# Shaping a minibinder for a Coccomyxa ABM domain protein

The target is an ABM domain-containing protein from the green alga Coccomyxa. The site considered here is a helical surface that mixes charged and hydrophobic side chains.

Target sequence: MGNNSAMQWLVPAFVAVTAAAGAYLLGKSATTDRTAGKKNKKAFLLVITHKYKTIRDRDLFISLFEPLAKYVVHHEPETLAYELSVSDKNPLEIIIFERYTSQAALTEVHQQSAPFKKFKKAWAEANLEYENKTGESYIEKDLGYM

Starting binder, 80 residues: MSRSSRSEYTLEEVKRRLKVVRFYLEESLQELKAKGDPQDRDQIEAIEEALRSIDNATPGNMEEVLSAAQQVLISIWESK

In silico complex, binder last:
């Protein structure tokens, strides 16, 4: 195997390719993974509220959402919390409580995932009826714990 | 954290969830078959097995079938 000319040319070419690929991967990894590794500092919080016209529509939404939620638990380390809760005072009302290491984890990771896109398509096709839908986002102040 | 408060579904809830998972699995199956990638053969086979389990599910095993079918769906989504 080795010879001086092949090793010399392969080393510069290998380093250049590795450096270019490494810089690309390190660039994305260094900015995103280090932020995710520090986790919880000023997490991006999203609260979605749905109020359905019927329990049937609420239950169908929950069923459509569940496979996405199970995926997120195991495969989105930058999604720090992801849960649907039904109101104890009005069974037609739910919230979805979501926490991300950054807004980019929501917009560039979660919303771009295949499970989210499949869920969104199924959700649109279900044509559910709502009394009200809202979504609000927040930046955590790190005063308590999660 | 305890999981006891979330482990019990009514029969109607399990049936609805099975229908939804079946829908997702069928959609994934059609996409993989249309793509025709030989690397997807094992996934296609797993989906077909899960669909057969759903179609043969009974009231006595529906929750177990649901849990297994959801894992197949999640594994498909993992590979994307």

The site spans two stretches of the target, Asp59 to His75 and Ala114 to Glu125. All structures and binding outcomes here come from modeled complexes, so they are predictions rather than measurements.

In each trial, a script makes three mutations in the template, meaning the best binder so far. The first template is the starting binder, which has no reliable modeled position on the target.

## The binder's first and third helices

Trial 1 introduces Lys19Arg, Glu31Asp and Ile74Val, and the complex is predicted to form less readily. The two changes in helix 1 keep their charges, while the one in helix 3 trims a hydrophobic side chain. Neither design settles convincingly on the target, so contacts cannot explain the difference, and the template stays.

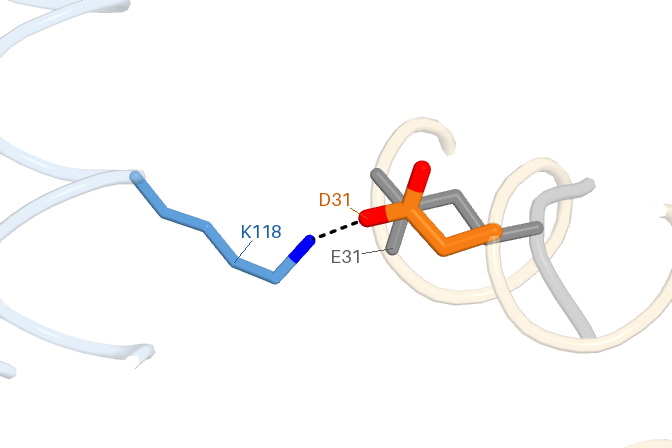
Glu31Asp beside target Lys118, with the old side chain gray, the new one orange and target residues blue. Each close-up shows one of several predicted models, with close polar atoms joined by dashes; the text follows the consensus of the predictions, so the two can differ.

Trial 2 assesses Tyr9Asn, Val20Ile and Ile74Thr, and predicted binding is weaker than the template's. The binder loses an aromatic ring in a loop, gains a little bulk in helix 1 and becomes more polar in helix 3. Its placement remains uncertain, leaving no contacts to interpret, and the mutations are dropped.

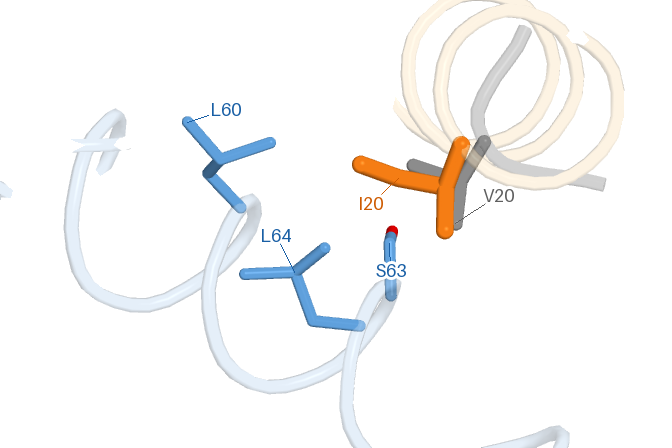
Val20Ile with target Leu60, Ser63 and Leu64.

In trial 3, the expected effect of Ser28Thr, Asn61Asp and Gln71Glu on affinity is beneficial. The binder now takes up a defined position, yet Thr28 in helix 1 only grazes target Lys118, and Asp61 in a loop and Glu71 in helix 3 make no lasting contact. The added negative charge might suit the site's lysines, but the contacts do not establish a cause. This variant becomes the template.

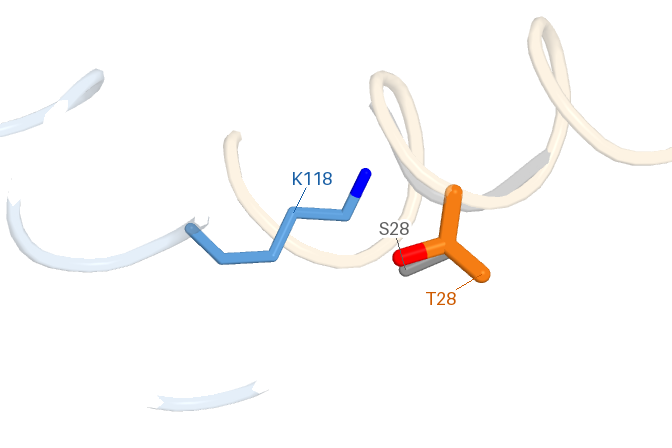
Ser28Thr near target Lys118, with the two binders superimposed.

For trial 4, with Arg16Tyr, Glu27Gln and Ile74Phe, the predicted change in binding is a large decrease. In the template, binder Arg16 forms a salt bridge with target Asp59, binder Glu27 forms another with target Lys121, and binder Ile74 rests against target Pro67 and Lys70. The variant has no reliable placement. Removing both charge pairs is a plausible cause, though the bulky Phe74 could contribute. The template is kept.

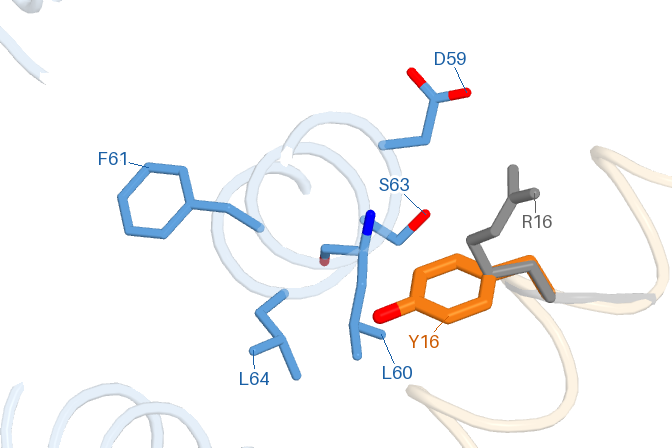
Arg16Tyr near target Asp59, Leu60 and Ser63, with the two binders superimposed.

## The binder's ends and the contact at position 70

Trial 5 brings Glu8Asp, Lys19Arg and Lys80Leu, and predicted binding improves greatly. Positions 8 and 19 make no persistent contact before or after. At the binder's C-terminus, however, Leu80 lies against target Ala114, where the lysine had no stable partner.

The binder also shifts. Its Gln70 gains a hydrogen bond to target Glu66, while its Tyr9 and Glu78 lose theirs to target Glu66 and His75, respectively. Covering a small nonpolar residue with leucine is a reasonable explanation for the gain, although no variant isolates it. All three mutations pass into the new template.

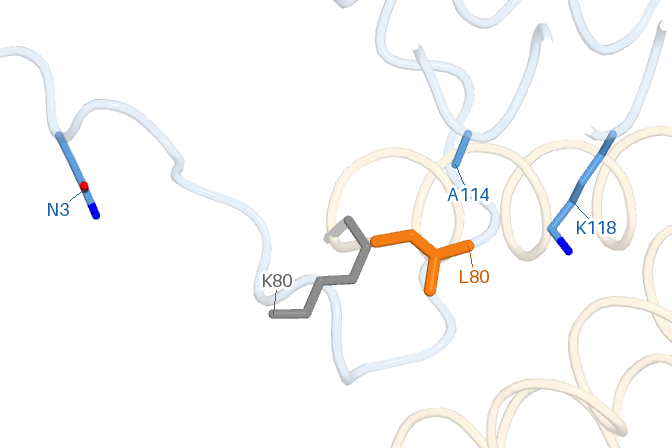
Lys80Leu with target Ala114 and Lys118.

The Tyr9His, Glu31Ala and Gln70Val binder of trial 6 is predicted to grip the target far less tightly. Binder Tyr9 has no lasting contact in this template, but alanine cannot keep Glu31's salt bridge to target Lys118, and valine cannot keep Gln70's hydrogen bond to target Glu66. Those losses may be why the variant no longer docks reliably. It is set aside.

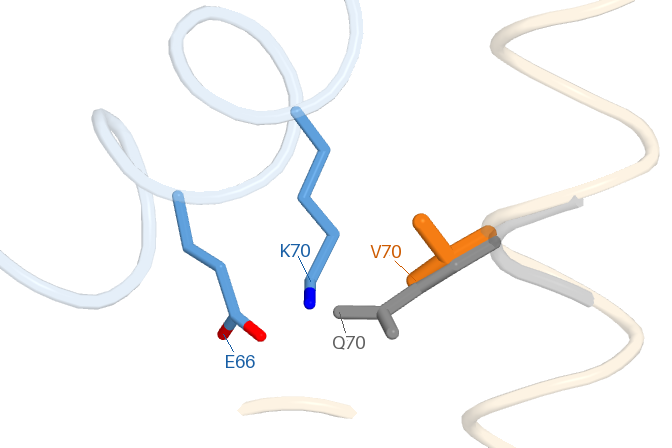
Gln70Val near target Glu66 and Lys70, with the two binders superimposed.

With Ala68Gly, Gln70Asn and Leu80Phe in trial 7, the complex is expected to form much less readily. The shorter Asn70 loses the hydrogen bond to target Glu66 and only brushes target Pro67 and Lys70, suggesting that reach matters here. Phe80 still meets target Ala114. Gly68 makes no stable contact but may loosen helix 3, where binder Leu73 leaves target Pro67. The template stands.

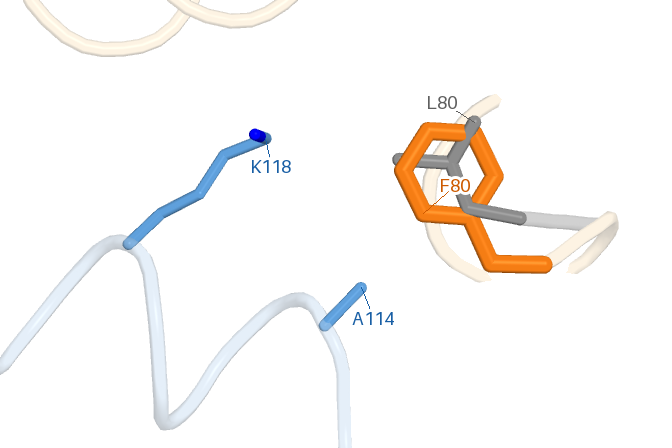
Leu80Phe with target Ala114 and Lys118.

## Around target Asp59 and Pro67

Trial 8 tests Arg16Leu, Glu71Gln and Ile74Phe, whose predicted binding is weaker than the template's. Leu16 lies against target Asp59, Leu60 and Ser63 but cannot form arginine's salt bridge. Phe74 trades target Tyr71 for Pro67 while keeping Lys70, and Gln71 stays out of contact. The binder's Gln70 hydrogen bond and Leu73 contact also disappear. New packing apparently fails to repay these losses, and the variant is dropped.

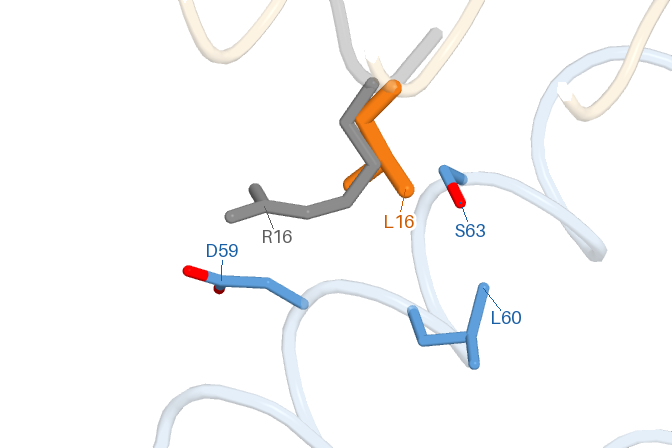
Arg16Leu with target Asp59, Leu60 and Ser63.

In trial 9, the computed effect of Arg17Leu, Tyr24Ile and Trp77Phe on affinity is strongly detrimental. Leu17 exchanges a salt bridge with target Glu66 for packing against target Leu60, Ser63 and Leu64. Binder Tyr24 hydrogen-bonds to the backbone of target Leu64 and touches target Pro67, Lys118, Phe119 and Ala122, whereas Ile24 reaches only Ala122.

Phe77 keeps much of tryptophan's footprint but swaps target Tyr71 for Leu68, and the binder shifts. The smaller side chains probably fill the center of the site less well. The template is unchanged.

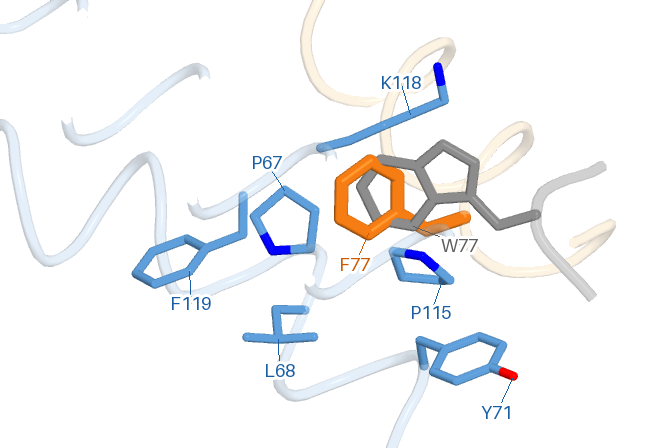
Trp77Phe among target Pro67, Leu68, Tyr71, Pro115 and Lys118.

For Leu73Tyr, Ile74Ser and Glu78Thr, all in helix 3, the predicted change in trial 10 is a steep drop in binding. Tyr73 keeps target Pro67 and adds Lys118, and Thr78 still touches target His75. Ser74 hydrogen-bonds to that histidine but gives up isoleucine's packing against target Lys70 and Tyr71. As the binder shifts, its Trp77 leaves target Pro67 and its Leu80 leaves target Ala114. Lost hydrophobic fit may outweigh the new hydrogen bonding, and nothing is carried forward.

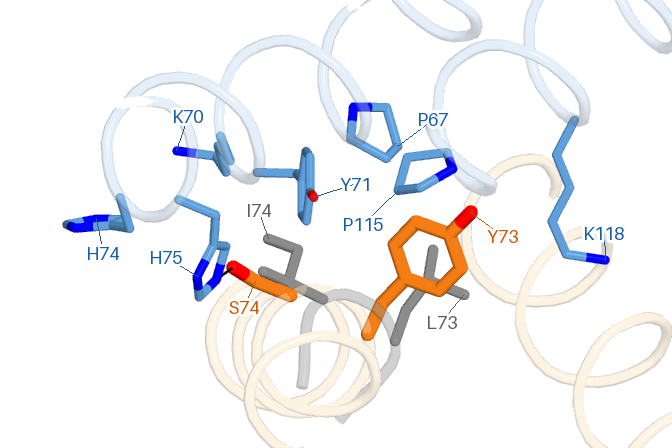
Ile74Ser and Leu73Tyr with target Pro67, Lys70, Tyr71, His75 and Lys118.

Trial 11 combines Arg16Gln, Glu31Tyr and Asp42Glu, and modeled binding deteriorates sharply. Gln16 hydrogen-bonds to target Ser63 and the backbone of target Asp59, while Tyr31 only skims target Lys118. Position 42, in helix 2, remains out of contact. The binder shifts and has lost a salt bridge at each end of helix 1's contact surface, which neutral side chains seem unable to replace. The template stays.

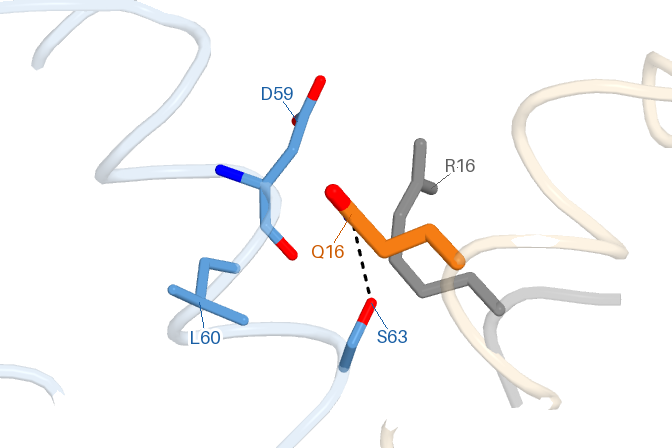
Arg16Gln with target Asp59, Leu60 and Ser63.

Carrying Tyr24Phe, Ala69Leu and Glu78Ser, the binder in trial 12 is predicted to hold the target much less tightly. Without the hydroxyl, Phe24 cannot hydrogen-bond to the backbone of target Leu64, and it also loses target Pro67 and Phe119. In the shifted complex, Ser78 leaves target His75 and merely grazes target Glu66, while Leu69 picks up target Leu10, outside the site. The hydroxyl may help seat the ring, though the other changes cloud that inference. The variant is discarded.

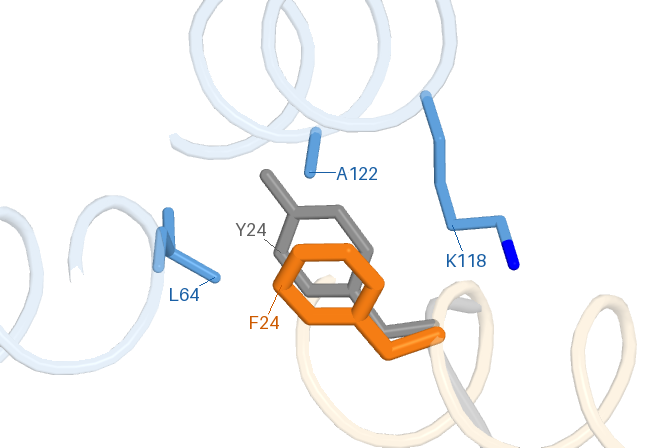
Tyr24Phe with target Leu64, Lys118 and Ala122, with the two binders superimposed.

## The rim and center of the interface

If the binder takes Tyr9Arg, Glu13Leu and Glu71Gln, as in trial 13, the complex is predicted to form less readily. Binder Glu13 sits near the like-charged target Asp59, and Leu13 replaces that apparent repulsion with packing. Positions 9 and 71 still lack lasting contacts. Apart from binder Leu73 leaving target Pro67, the contacts offer little to explain the result. The template is retained.

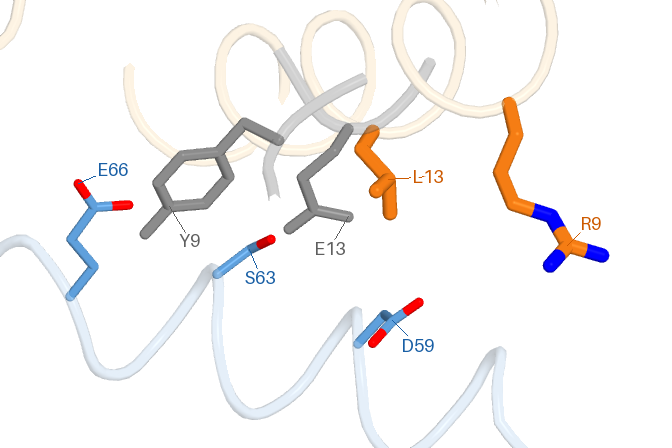
Glu13Leu and Tyr9Arg near target Asp59, Ser63 and Glu66.

Trial 14 examines Val20Tyr, Trp77Tyr and Leu80Ile, and predicted binding is far weaker than the template's. Binder Val20 normally sits against target Ser63 and Leu64, where a tyrosine may be too large. Tyr77 offers less surface than the tryptophan spanning target Pro67, Tyr71, Pro115 and Lys118, and Ile80 reshapes the side chain that meets target Ala114. The variant has no dependable placement to test these ideas against, and it is dropped.

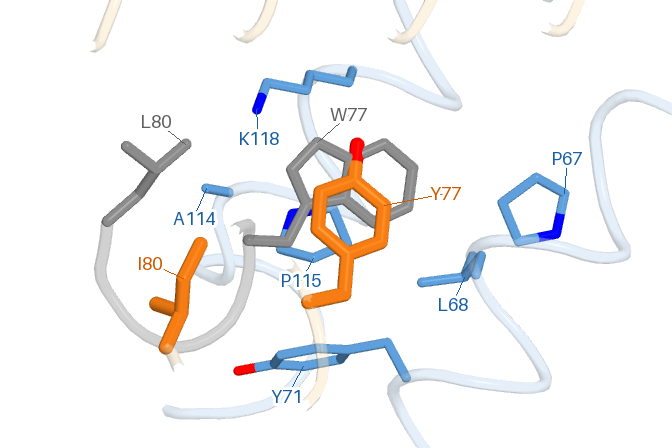
Trp77Tyr and Leu80Ile near target Pro67, Tyr71, Ala114, Pro115 and Lys118.

The expected effect of trial 15's Glu45Ala, Gln70His and Ser75Ala on affinity is detrimental. Positions 45 and 75, in helices 2 and 3, have no stable contact in either design. His70 lies against target Glu66, Pro67 and Lys70 without glutamine's hydrogen bond, and the binder shifts. As with valine and asparagine, losing that bond is a plausible cost. The template remains.

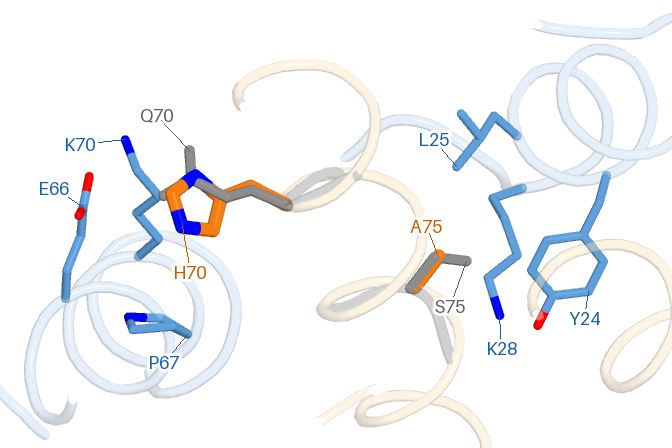
Gln70His and Ser75Ala with target Glu66, Pro67 and Lys70, with the two binders superimposed.

## Charge and shape along helix 1

For Glu13Arg, Arg17Gln and Glu71Arg in trial 16, the predicted change in binding is a large decrease. The binder adopts a different pose, in which Arg13 forms salt bridges with target Asp57 and Glu129 but approaches the like-charged target Arg56. Gln17 gives up target Glu66 to touch target Leu60 and hydrogen-bond to the backbone of target Ala126. Arg71 finds no stable partner. The new charge pairs seem not to compensate for abandoning the original arrangement, so the template stays.

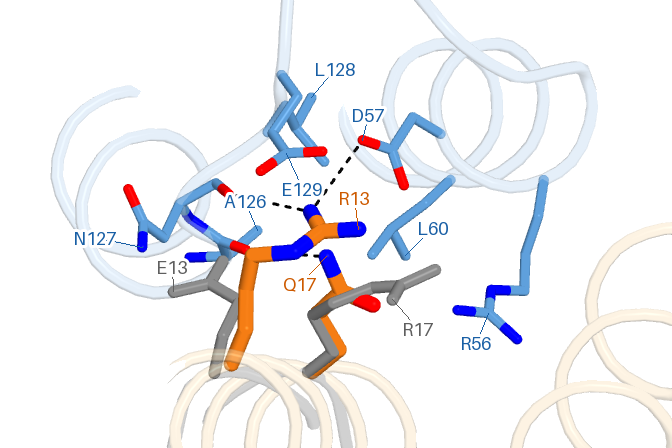
Glu13Arg and Arg17Gln with target Arg56, Asp57, Leu60, Ala126 and Glu129, with the two binders superimposed.

In trial 17, with Glu31Lys, Asp42Asn and Ala68Val, predicted binding deteriorates greatly. Lys31 turns the salt bridge with target Lys118 into a meeting of positive charges, and binder Tyr24 also loses contact with that lysine. Binder Arg16 gains a hydrogen bond to target Ser63. Since positions 42 and 68 stay out of contact, the charge reversal is the likeliest cause. The variant is not kept.

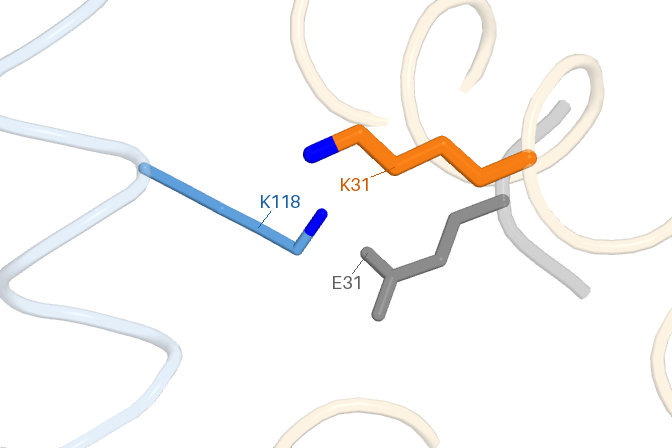
Glu31Lys beside target Lys118.

The Val20Met, Asp42Val and Glu78Asn form in trial 18 is expected to grip the target far less tightly. Met20 touches the same target Ser63 and Leu64 as valine, Val42 makes no lasting contact, and Asn78 even adds a hydrogen bond to target His75. The contacts do not explain the decline, though crowding at position 20 or the loss of negative charge might. The template holds.

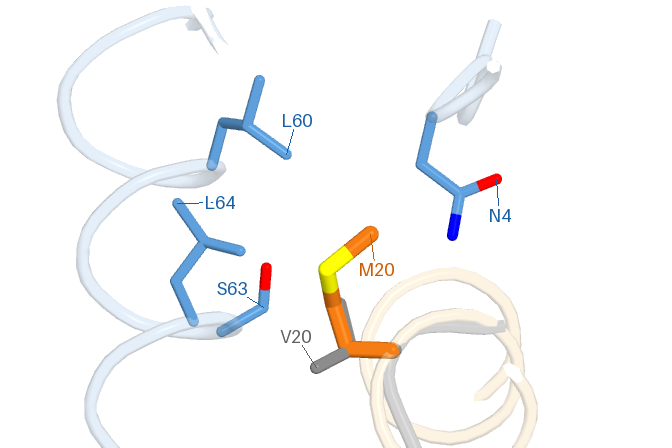
Val20Met near target Leu60, Ser63 and Leu64, with the two binders superimposed.

## What this target asks of a binder

The best design comes from trial 5. It carries Glu8Asp, Lys19Arg, Ser28Thr, Asn61Asp, Gln71Glu and Lys80Leu, has a confidently modeled interface, and is predicted to bind far better than the start.

Final binder: MSRSSRSDYTLEEVKRRLRVVRFYLEETLQELKAKGDPQDRDQIEAIEEALRSIDNATPGDMEEVLSAAQEVLISIWESL

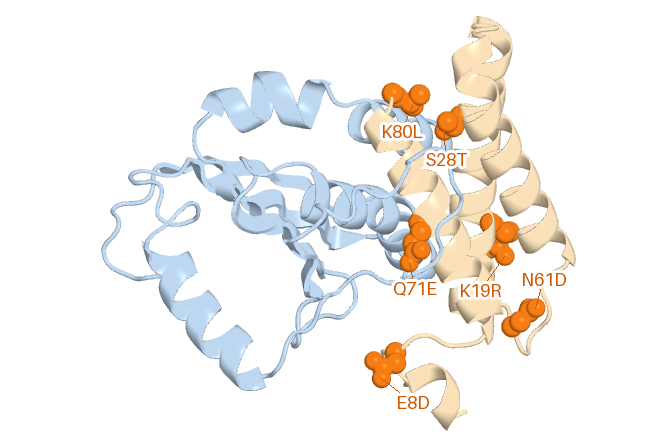
The whole final complex, with the target pale blue, the binder pale orange and side chains that differ from the start as orange spheres.

Because mutations always come in groups, each position's preference is an inference. The predictions favor a hydrophobic center supplied by helices 1 and 3. Binder Tyr24 provides both a ring and a hydroxyl for the backbone of target Leu64, while binder Trp77 spreads across target Pro67, Tyr71, Pro115 and Lys118. Around them, the binder's compact Val20 meets target Leu64, its Phe23 target Ala122, its Leu73 target Pro67, its Ile74 target Tyr71 and its Leu80 target Ala114.

They also favor matching charges along helix 1: arginines at binder positions 16 and 17 for target Asp59 and Glu66, and glutamates at 27 and 31 for target Lys121 and Lys118. In helix 3, glutamine at 70 reaches target Glu66 with a hydrogen bond, and glutamate at 78 rests against target His75.

The changes to avoid, by these predictions, are neutralizing or reversing those paired charges, shrinking the aromatics at 24 and 77, enlarging position 20, and trading the hydrophobic fit at 74 for a polar side chain.